A binder for this site on futalosine hydrolase from Thermosulfuriphilus ammonigenes has to handle mixed chemistry: helices studded with arginine and glutamate flank glycine-rich loops and a partly hydrophobic strand. Charges need partners, while exposed backbone offers hydrogen bonds only to groups that can get close. The structures and binding effects described here are a model's estimates, plausible but never measured.

The target sequence is MSTLLVVPTELEARGLKELGFAPLICGMGPVASAAKVAYELAKHSPNCILLWGLAGAYPGSGLEVPSLVLVTEEFLGDLALCKGEHLEDLAPHLPARRRYPLPEPPRRRVHNLLEKAGLPPILGAGVTVSCVSGTRIRGEILARRFGALIENMEGAAVAQAAELAGVEMVELRVVSNLVEDPPRALWKIEEALSLGVRALQALKEFIR

The starting minibinder, 74 residues long, is NKISPDASYGIMIIKRQLGPDPAEKLKNPEFRKSYGLLLKNIIKKFKEKGVTPTKEEKEFIKAMLKYLKEEAKK

Backbone model:
Amino acid sequence: MSTLLVVPTELEARGLKELGFAPLICGMGPVASAAKVAYELAKHSPNCILLWGLAGAYPGSGLEVPSLVLVTEEFLGDLALCKGEHLEDLAPHLPARRRYPLPEPPRRRVHNLLEKAGLPPILGAGVTVSCVSGTRIRGEILARRFGALIENMEGAAVAQAAELAGVEMVELRVVSNLVEDPPRALWKIEEALSLGVRALQALKEFIR
Amino acid sequence: NKISPDASYGIMIIKRQLGPDPAEKLKNPEFRKSYGLLLKNIIKKFKEKGVTPTKEEKEFIKAMLKYLKEEAKK
């Protein structure tokens, strides 16, 4: 049984090879990540994908920085009519898929391993965006629209690629920041990466 | 003064994820544990921010904590 570890960028990949992992770097954003993962899955079909990366927590989610989120479903958040910070559905006749549920069986295995390691994750929905939320108001709109805890730039794209290939998927995110005004002043990237590496080490038997 | 409190959004998110049959959803121990952790963080946020939950929010928190405690005894 094989699991392909997928990460968005060199930042998330840092140090993982030295720890015995073989991450695929899929690229940041929905376009790059969908294309790279779909291409690799056509060449070599693992039993599962584990997507691991950073995320921003929406206002009111109750999430701390850093914390682990095991994603239950992804919403493609900005496939929409954009009016400033507000979003509306596209016309009903346009075929716009936005929801990507993630399968429970592999998620349950990951959850159990993290629990045993003393790293219990929060379960919840993520929003995939091409435009990172830079204001609290935008984050509140997306969180309310989808009932979501976090946003990221790859989740729905990788989920689409996995579905196309008939491959199961687990998505694990580490909260590096809150979506708020002003952004970046409170980002805890190094602490988030450290927590994520601890989580990945607890998942070695799953990733093999 | 109309900024939505962090904890109120957390409760809305939990209610939305529970859906129309909360008891059925909460049969899954993974969701019970996750919502327990999230509720603890939300309660902490109410206290830290000095924000008083609404009556509805208090009732929801109380009901969830009671249910989660009872399920943990099984």
């Amino acid at each position: 049984m094989s699991t392909l570890l997928v990460v968005p960028t060199e930042l998330e990949a840092r140090g993982l090879k030295e720890l015995g992992f073989a991450p695929l770097i899929c690229g940041m954003g929905p376009v790059a990540s969908a294309a790279k993962v779909a291409y690799e899955l056509a060449k070599h079909s693992p039993n599962c994908i584990l997507l691991w990366g950073l995320a921003g927590a929406y206002p009111g989610s109750g999430l701390e920085v850093p914390s682990l989120v095991l994603v239950t479903e992804e919403f493609l958040g900005d496939l929409a009519l954009c009016k400033g910070e507000h979003l509306e559905d596209l016309a009903p006749h346009l075929p716009a898929r936005r929801r990507y549920p993630l399968p429970e069986p592999p998620r349950r295995r990951v959850h159990n391993l993290l629990e045993k390691a003393g790293l219990p994750p929060i379960l919840g929905a993520g929003v995939t965006v091409s435009c990172v939320s830079g204001t609290r108001i935008r984050g509140e709109i997306l969180a309310r629209r989808f009932g979501a805890l976090i946003e990221n730039m790859e989740g729905a794209a990788v989920a689409q690629a996995a579905e196309l290939a008939g491959v199961e998927m687990v998505e694990l995110r580490v909260v590096s920041n809150l979506v708020e005004d002003p952004p970046r002043a409170l980002w805890k990237i190094e602490e988030a990466l450290s927590l994520g590496v601890r989580a990945l080490q607890a998942l070695k038997e799953f990733i093999r | 003064n109309k900024i939505s409190p962090d904890a109120s959004y957390g409760i809305m998110i939990i209610k939305r994820q529970l859906g129309p049959d909360p008891a059925e959803k909460l049969k899954n121990p993974e969701f019970r544990k996750s919502y327990g952790l999230l509720l603890k963080n939300i309660i902490k946020k109410f206290k830290e921010k000095g924000v008083t939950p609404t009556k509805e929010e208090k009732e929801f928190i109380k009901a969830m904590l009671k249910y989660l405690k009872e399920e943990a005894k099984k």

At the outset, the binder's N-terminal loop and first helix lie along the target's G60, R136, E140 and R144. Its third helix runs from target R108 and E115 across I122 and L123 to G62. Each step swaps binder residues in the running best, initially this design.

Y9K/Q17H/K33W lowers predicted affinity. Y9 had rested against target P59, G60 and E140 and hydrogen-bonded to R144, Q17 had bonded to the target's G147 backbone, and K33 had formed a salt bridge with target E115. The variant has no reliable placement, and any of these swaps could be responsible.

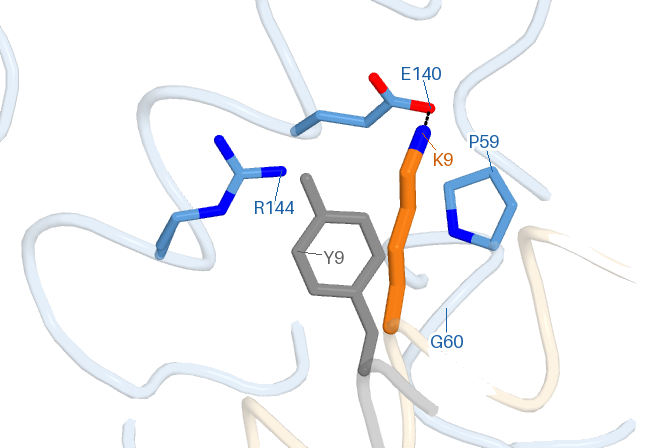
Y9K near target P59, G60, E140 and R144, with the old side chain gray, the new one orange and target residues blue. Each close-up shows one of several predicted models, with close polar atoms joined by dashes; the text follows the consensus of the predictions, so the two can differ.

With E30D, predicted affinity is higher, and the swap is kept. In the third helix, the shorter acid retains the salt bridge to target R108 and adds a hydrogen bond to H111. Binder N28 also bonds to R108, though K33 loses its bridge. Aspartate probably positions the charge better here.

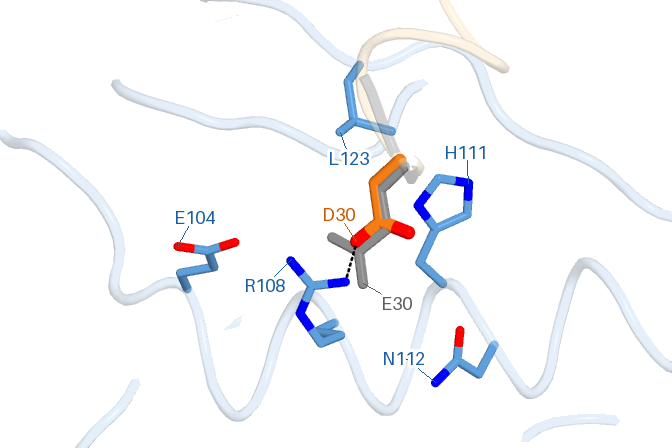
E30D beside target E104, R108 and H111.

Y35Q gives lower predicted affinity. The tyrosine had no steady target contact, and glutamine only grazes target L123. Binder N28 and D30 both lose their bonds to target R108, so the ring may help position this end of the third helix.

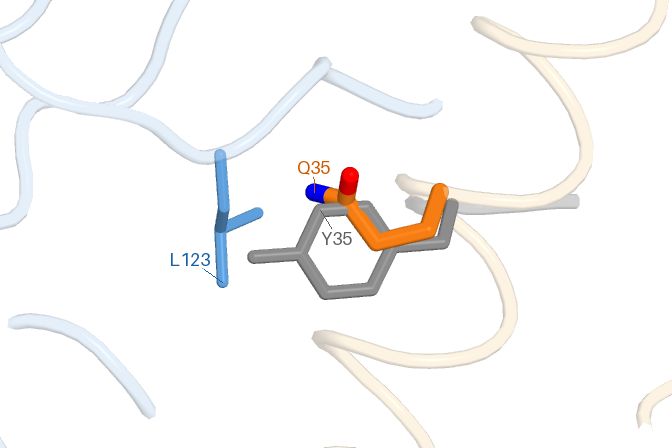
Y35Q and target L123.

Predicted affinity rises with N1M/R16K/E71Q, which is carried forward. Only position 16, in the first helix, steadily meets the target. Arginine had bonded to the backbone of target R144 and R145; lysine keeps the R144 bond and lies against F146 and G147. Binder K33 regains its bridge, but no single swap can be credited.

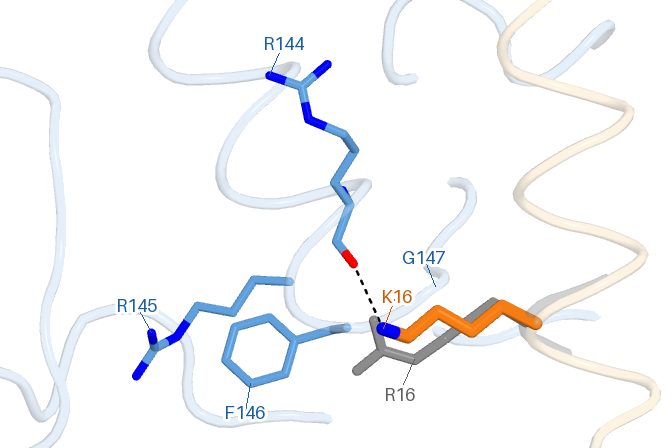
R16K beside target R144, R145, F146 and G147.

D6E/S34E makes predicted affinity much lower and leaves the binding pose uncertain. D6, in the first helix, had paired with target R136. S34, in the third, had nestled against target I122 and L123, bonding to the L123 backbone. Glutamate may be too large and too charged for that spot.

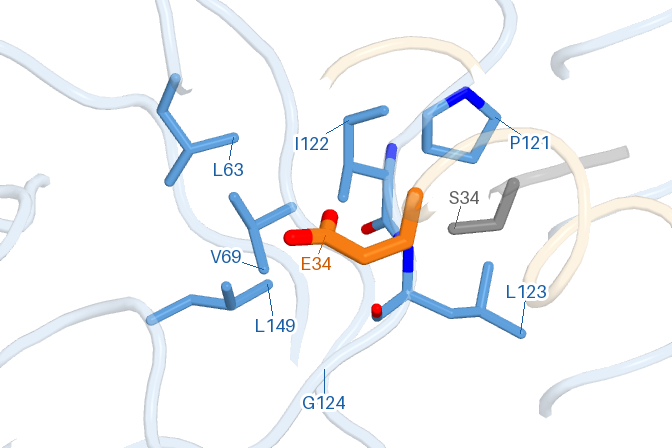
S34E, overlaid on the earlier pose, near target I122 and L123.

For D6E/S34R, predicted affinity is also far lower, again without a dependable pose. Either charge at position 34 fares badly, suggesting a problem of size or of burying charge against the target strand. Both variants share D6E, however, so the cause remains open.

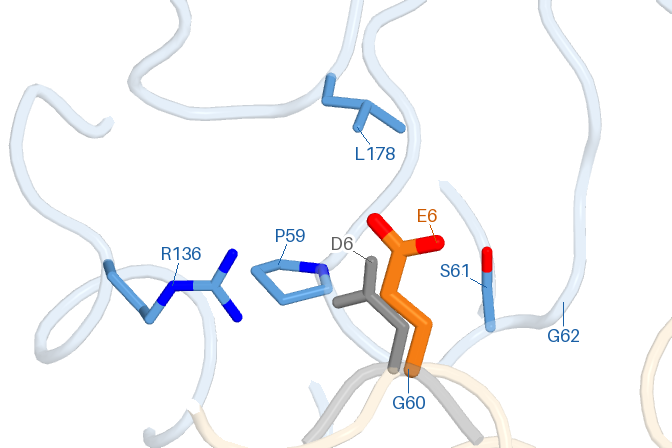
D6E, overlaid on the earlier pose, near target P59, G60 and R136.

I3L/L37V raises predicted affinity and becomes the running best. In the N-terminal loop, I3 had no steady contact by this stage, whereas leucine settles against target R136 and I137. In the third helix, valine keeps target I122 but gives up P120. Binder M1 now reaches target E140, so better seating of the loop is a plausible contributor.

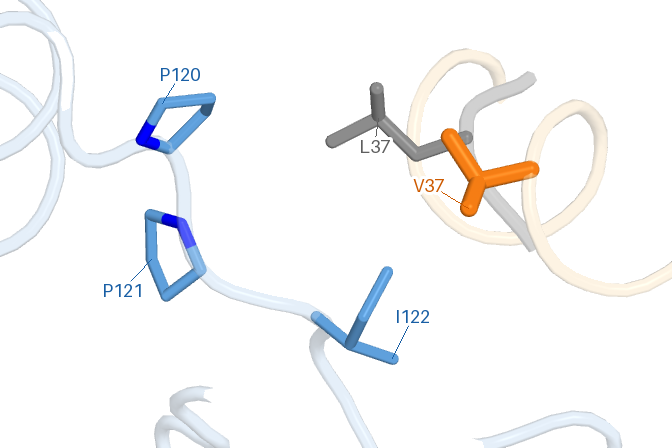
L37V beside target P120, P121 and I122.

Predicted affinity falls steeply with L3E/L38T, and the binder has no clear placement. L38 had filled a largely nonpolar patch formed by target G62, L63, I122 and L149, while L3 had covered R136 and I137. Making both polar probably sacrifices hydrophobic burial, though their shares cannot be separated.

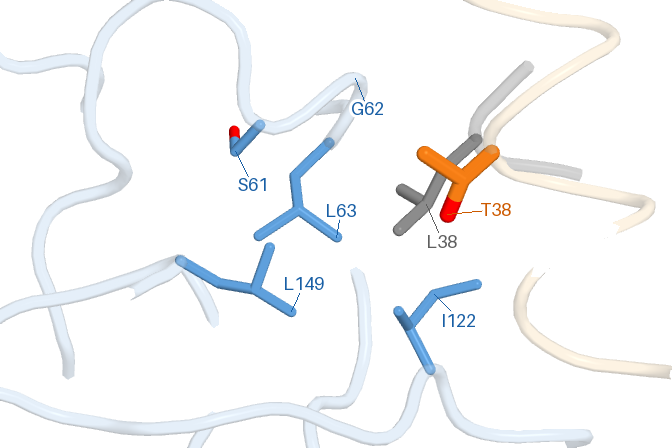
L38T among target G62, L63, I122 and L149.

M1F/K16W yields much lower predicted affinity. Methionine had reached target H86, E140 and I141; phenylalanine merely brushes I137. Tryptophan keeps target G147 but loses R144 and F146, and binder L3 loses target R136. These bulky rings seem to fit less well than the flexible chains they replace.

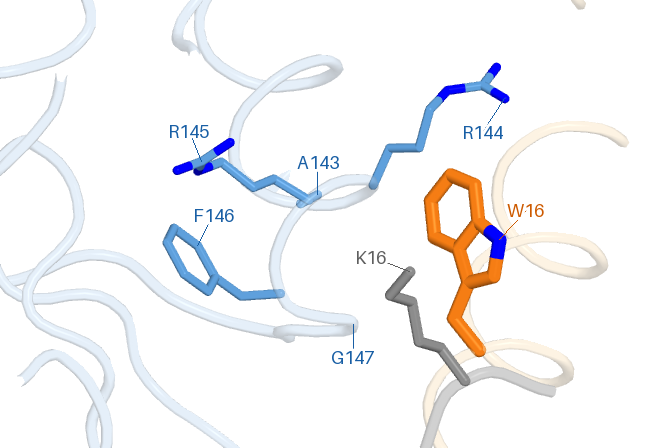
K16W beside target R144, F146 and G147.

D6E on its own lowers predicted affinity. Aspartate's contact with target P59 and salt bridge to R136 give way to a glancing touch on G60, and binder M1 and L3 lose contacts too. A pose survives, which suggests that the position 34 swaps contributed to the earlier, larger drops.

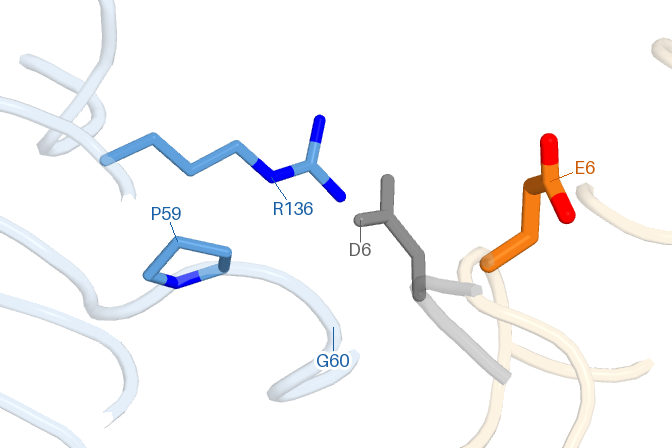
D6E beside target P59, G60 and R136.

With L3K/K16R/S34I, predicted affinity is far lower and no pose is trustworthy. Arginine at 16 was accommodated in the starting design, so suspicion falls on the others. Lysine at 3 would bring positive charge near target R136, and isoleucine at 34 lacks a hydroxyl and may crowd the target's L123 backbone.

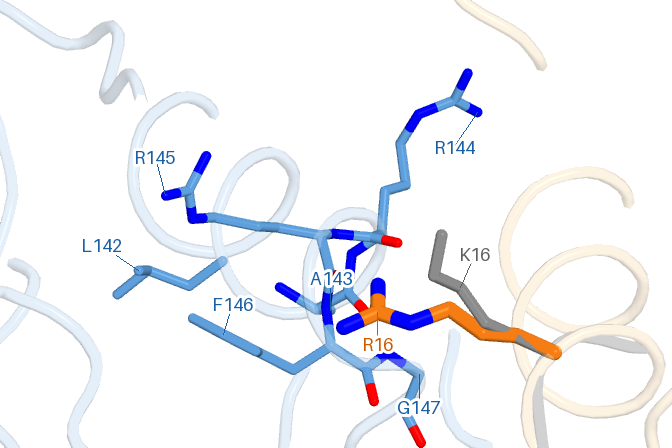
K16R, overlaid on the earlier pose, near target R144, R145, F146 and G147.

D6E/N28D/M64V brings higher predicted affinity, and all three swaps stay. This time E6 holds target P59 and bridges to R136. Loop residue 28 trades a hydrogen bond to target E104 for a salt bridge to R108, despite the nearby like charge of E104. Binder position 64 makes no steady contact. Since D6E alone was unfavorable, the gain presumably depends on one or both companions.

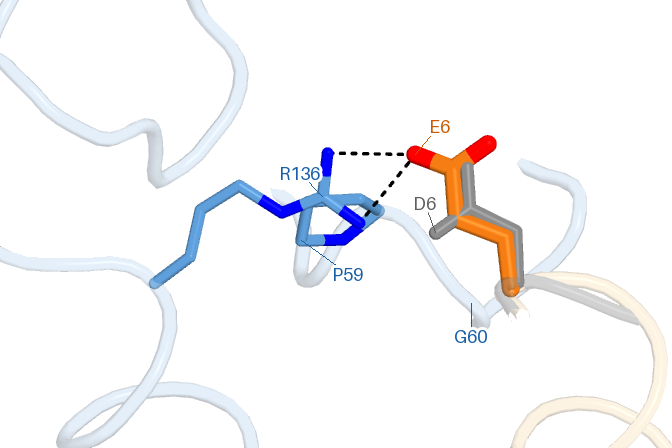
D6E with target P59, G60 and R136.

Predicted affinity is lower with S4L. This loop serine had hydrogen-bonded to target E140 and R144, with its backbone also engaging E140. Leucine loses those bonds and only skims target R136, while binder Y9 loses target G60. A small polar residue appears to fasten the loop to this charged helix.

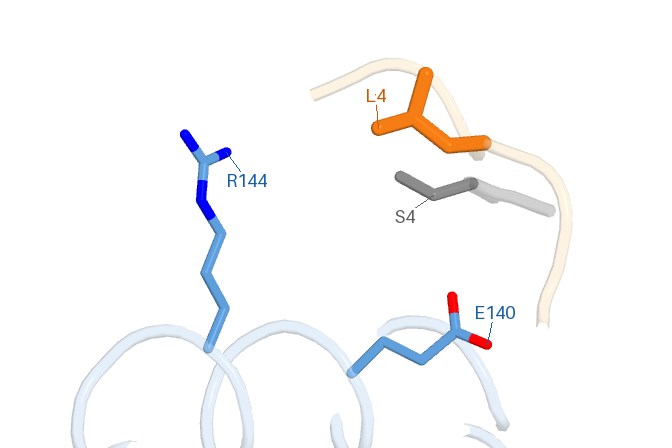
S4L beside target E140 and R144.

Y9K/G10Q also reduces predicted affinity. In the first helix, lysine forms a salt bridge with target E140 but gives up tyrosine's contacts with G60 and R144. Glutamine bonds to the target's G60 backbone, which glycine had only lightly touched. Binder M1, L3 and S4 each lose a contact, so the new bonds may come at the cost of unsettling the loop.

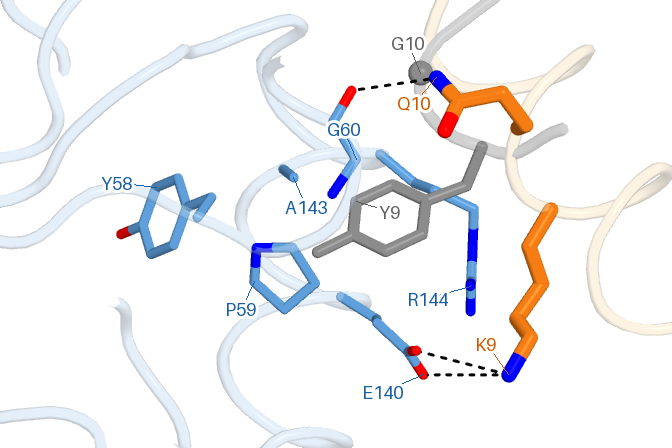
Y9K/G10Q near target G60, E140 and R144.

For I13N/K33N, predicted affinity drops. N13 exchanges first-helix packing against target A143 and G147 for a hydrogen bond to the A148 backbone. N33 loses the bridge to target E115, an acid that now lies near binder D30, and binder E6 loses target R136. The new bond probably cannot repay the lost burial and charge pairing.

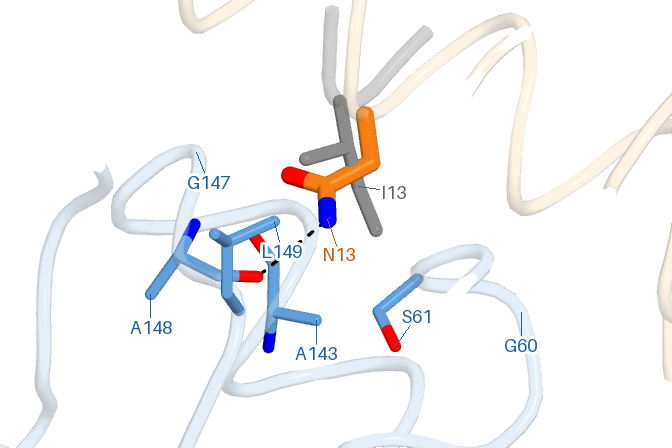
I13N near target A143, G147 and A148.

Y9V/I14L has higher predicted affinity and is retained. Valine touches only target E140, giving up G60 and R144, and neighboring position 14 has no steady target contact before or after. Binder F31 also loses target T72 and L123. The contacts do not explain this gain.

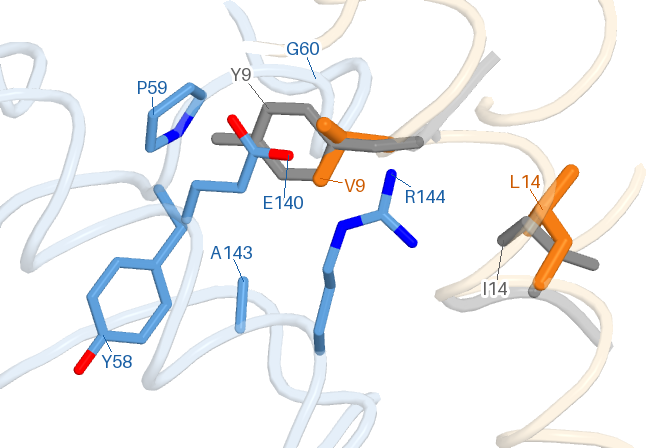
Y9V/I14L near target G60, E140 and R144.

Predicted affinity climbs with M1Y/A7P/I43L, and these swaps are kept. Tyrosine leaves target H86, stays on I137 and I141, and hydrogen-bonds to E140, which phenylalanine's side chain could not do. Positions 7 and 43 make no steady contact, though proline may stabilize the start of the first helix. Binder G10 gains a backbone bond to target G60, while E6 loses its salt bridge. The credit cannot be divided.

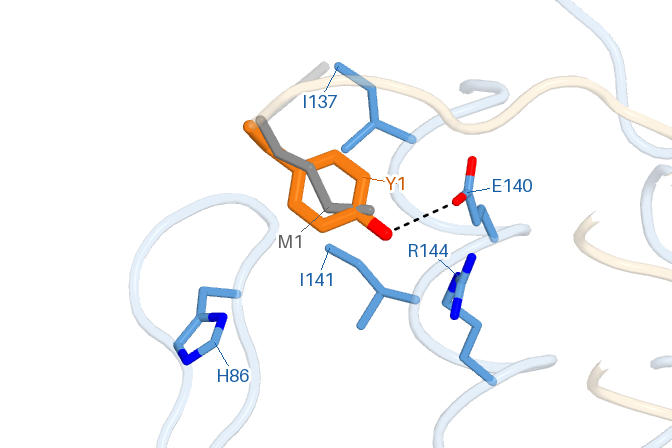
M1Y near target H86, I137, E140 and I141.

This design is the best overall, with a confidently modelled interface and far higher predicted affinity than the start. It carries N1Y/I3L/D6E/A7P/Y9V/I14L/R16K/N28D/E30D/L37V/I43L/M64V/E71Q.

Its sequence is YKLSPEPSVGIMILKKQLGPDPAEKLKDPDFRKSYGVLLKNILKKFKEKGVTPTKEEKEFIKAVLKYLKEQAKK

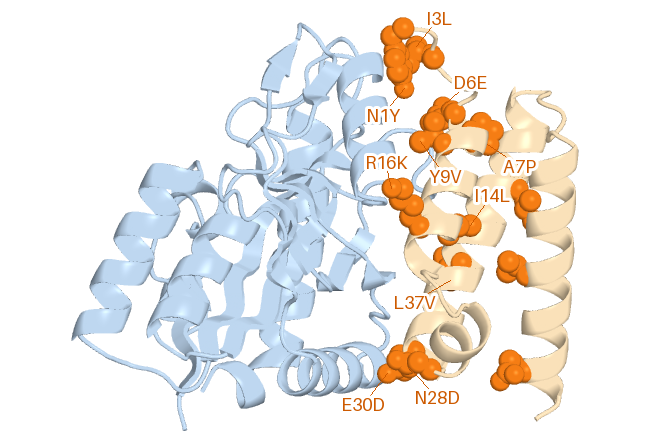
The final complex, target pale blue and binder pale orange, with side chains that differ from the start as orange spheres.

The predictions favor a binder loop seated along target R136, I137, E140 and R144, with tyrosine at 1, leucine at 3 and a small hydrogen-bonding serine at 4. In the first helix, they favor glycine at 10 against target G60, a hydrophobic residue at 13, and lysine or arginine at 16 for the backbone near target R144. In the third, they favor aspartate at 30, lysine at 33 opposite target E115, serine at 34 on the L123 backbone, and aliphatic residues at 37 and 38 over I122. The acids at 6 and 28 are less certain, since neither keeps its salt bridge in the final model.

The predictions disfavor leucine at 4 and glutamine in place of Y35. On the weaker evidence of combined swaps, they also argue against charge at 3, lysine at 9, polar residues at 13 or 38, a bulky ring at 16, and larger side chains at 10 or 34.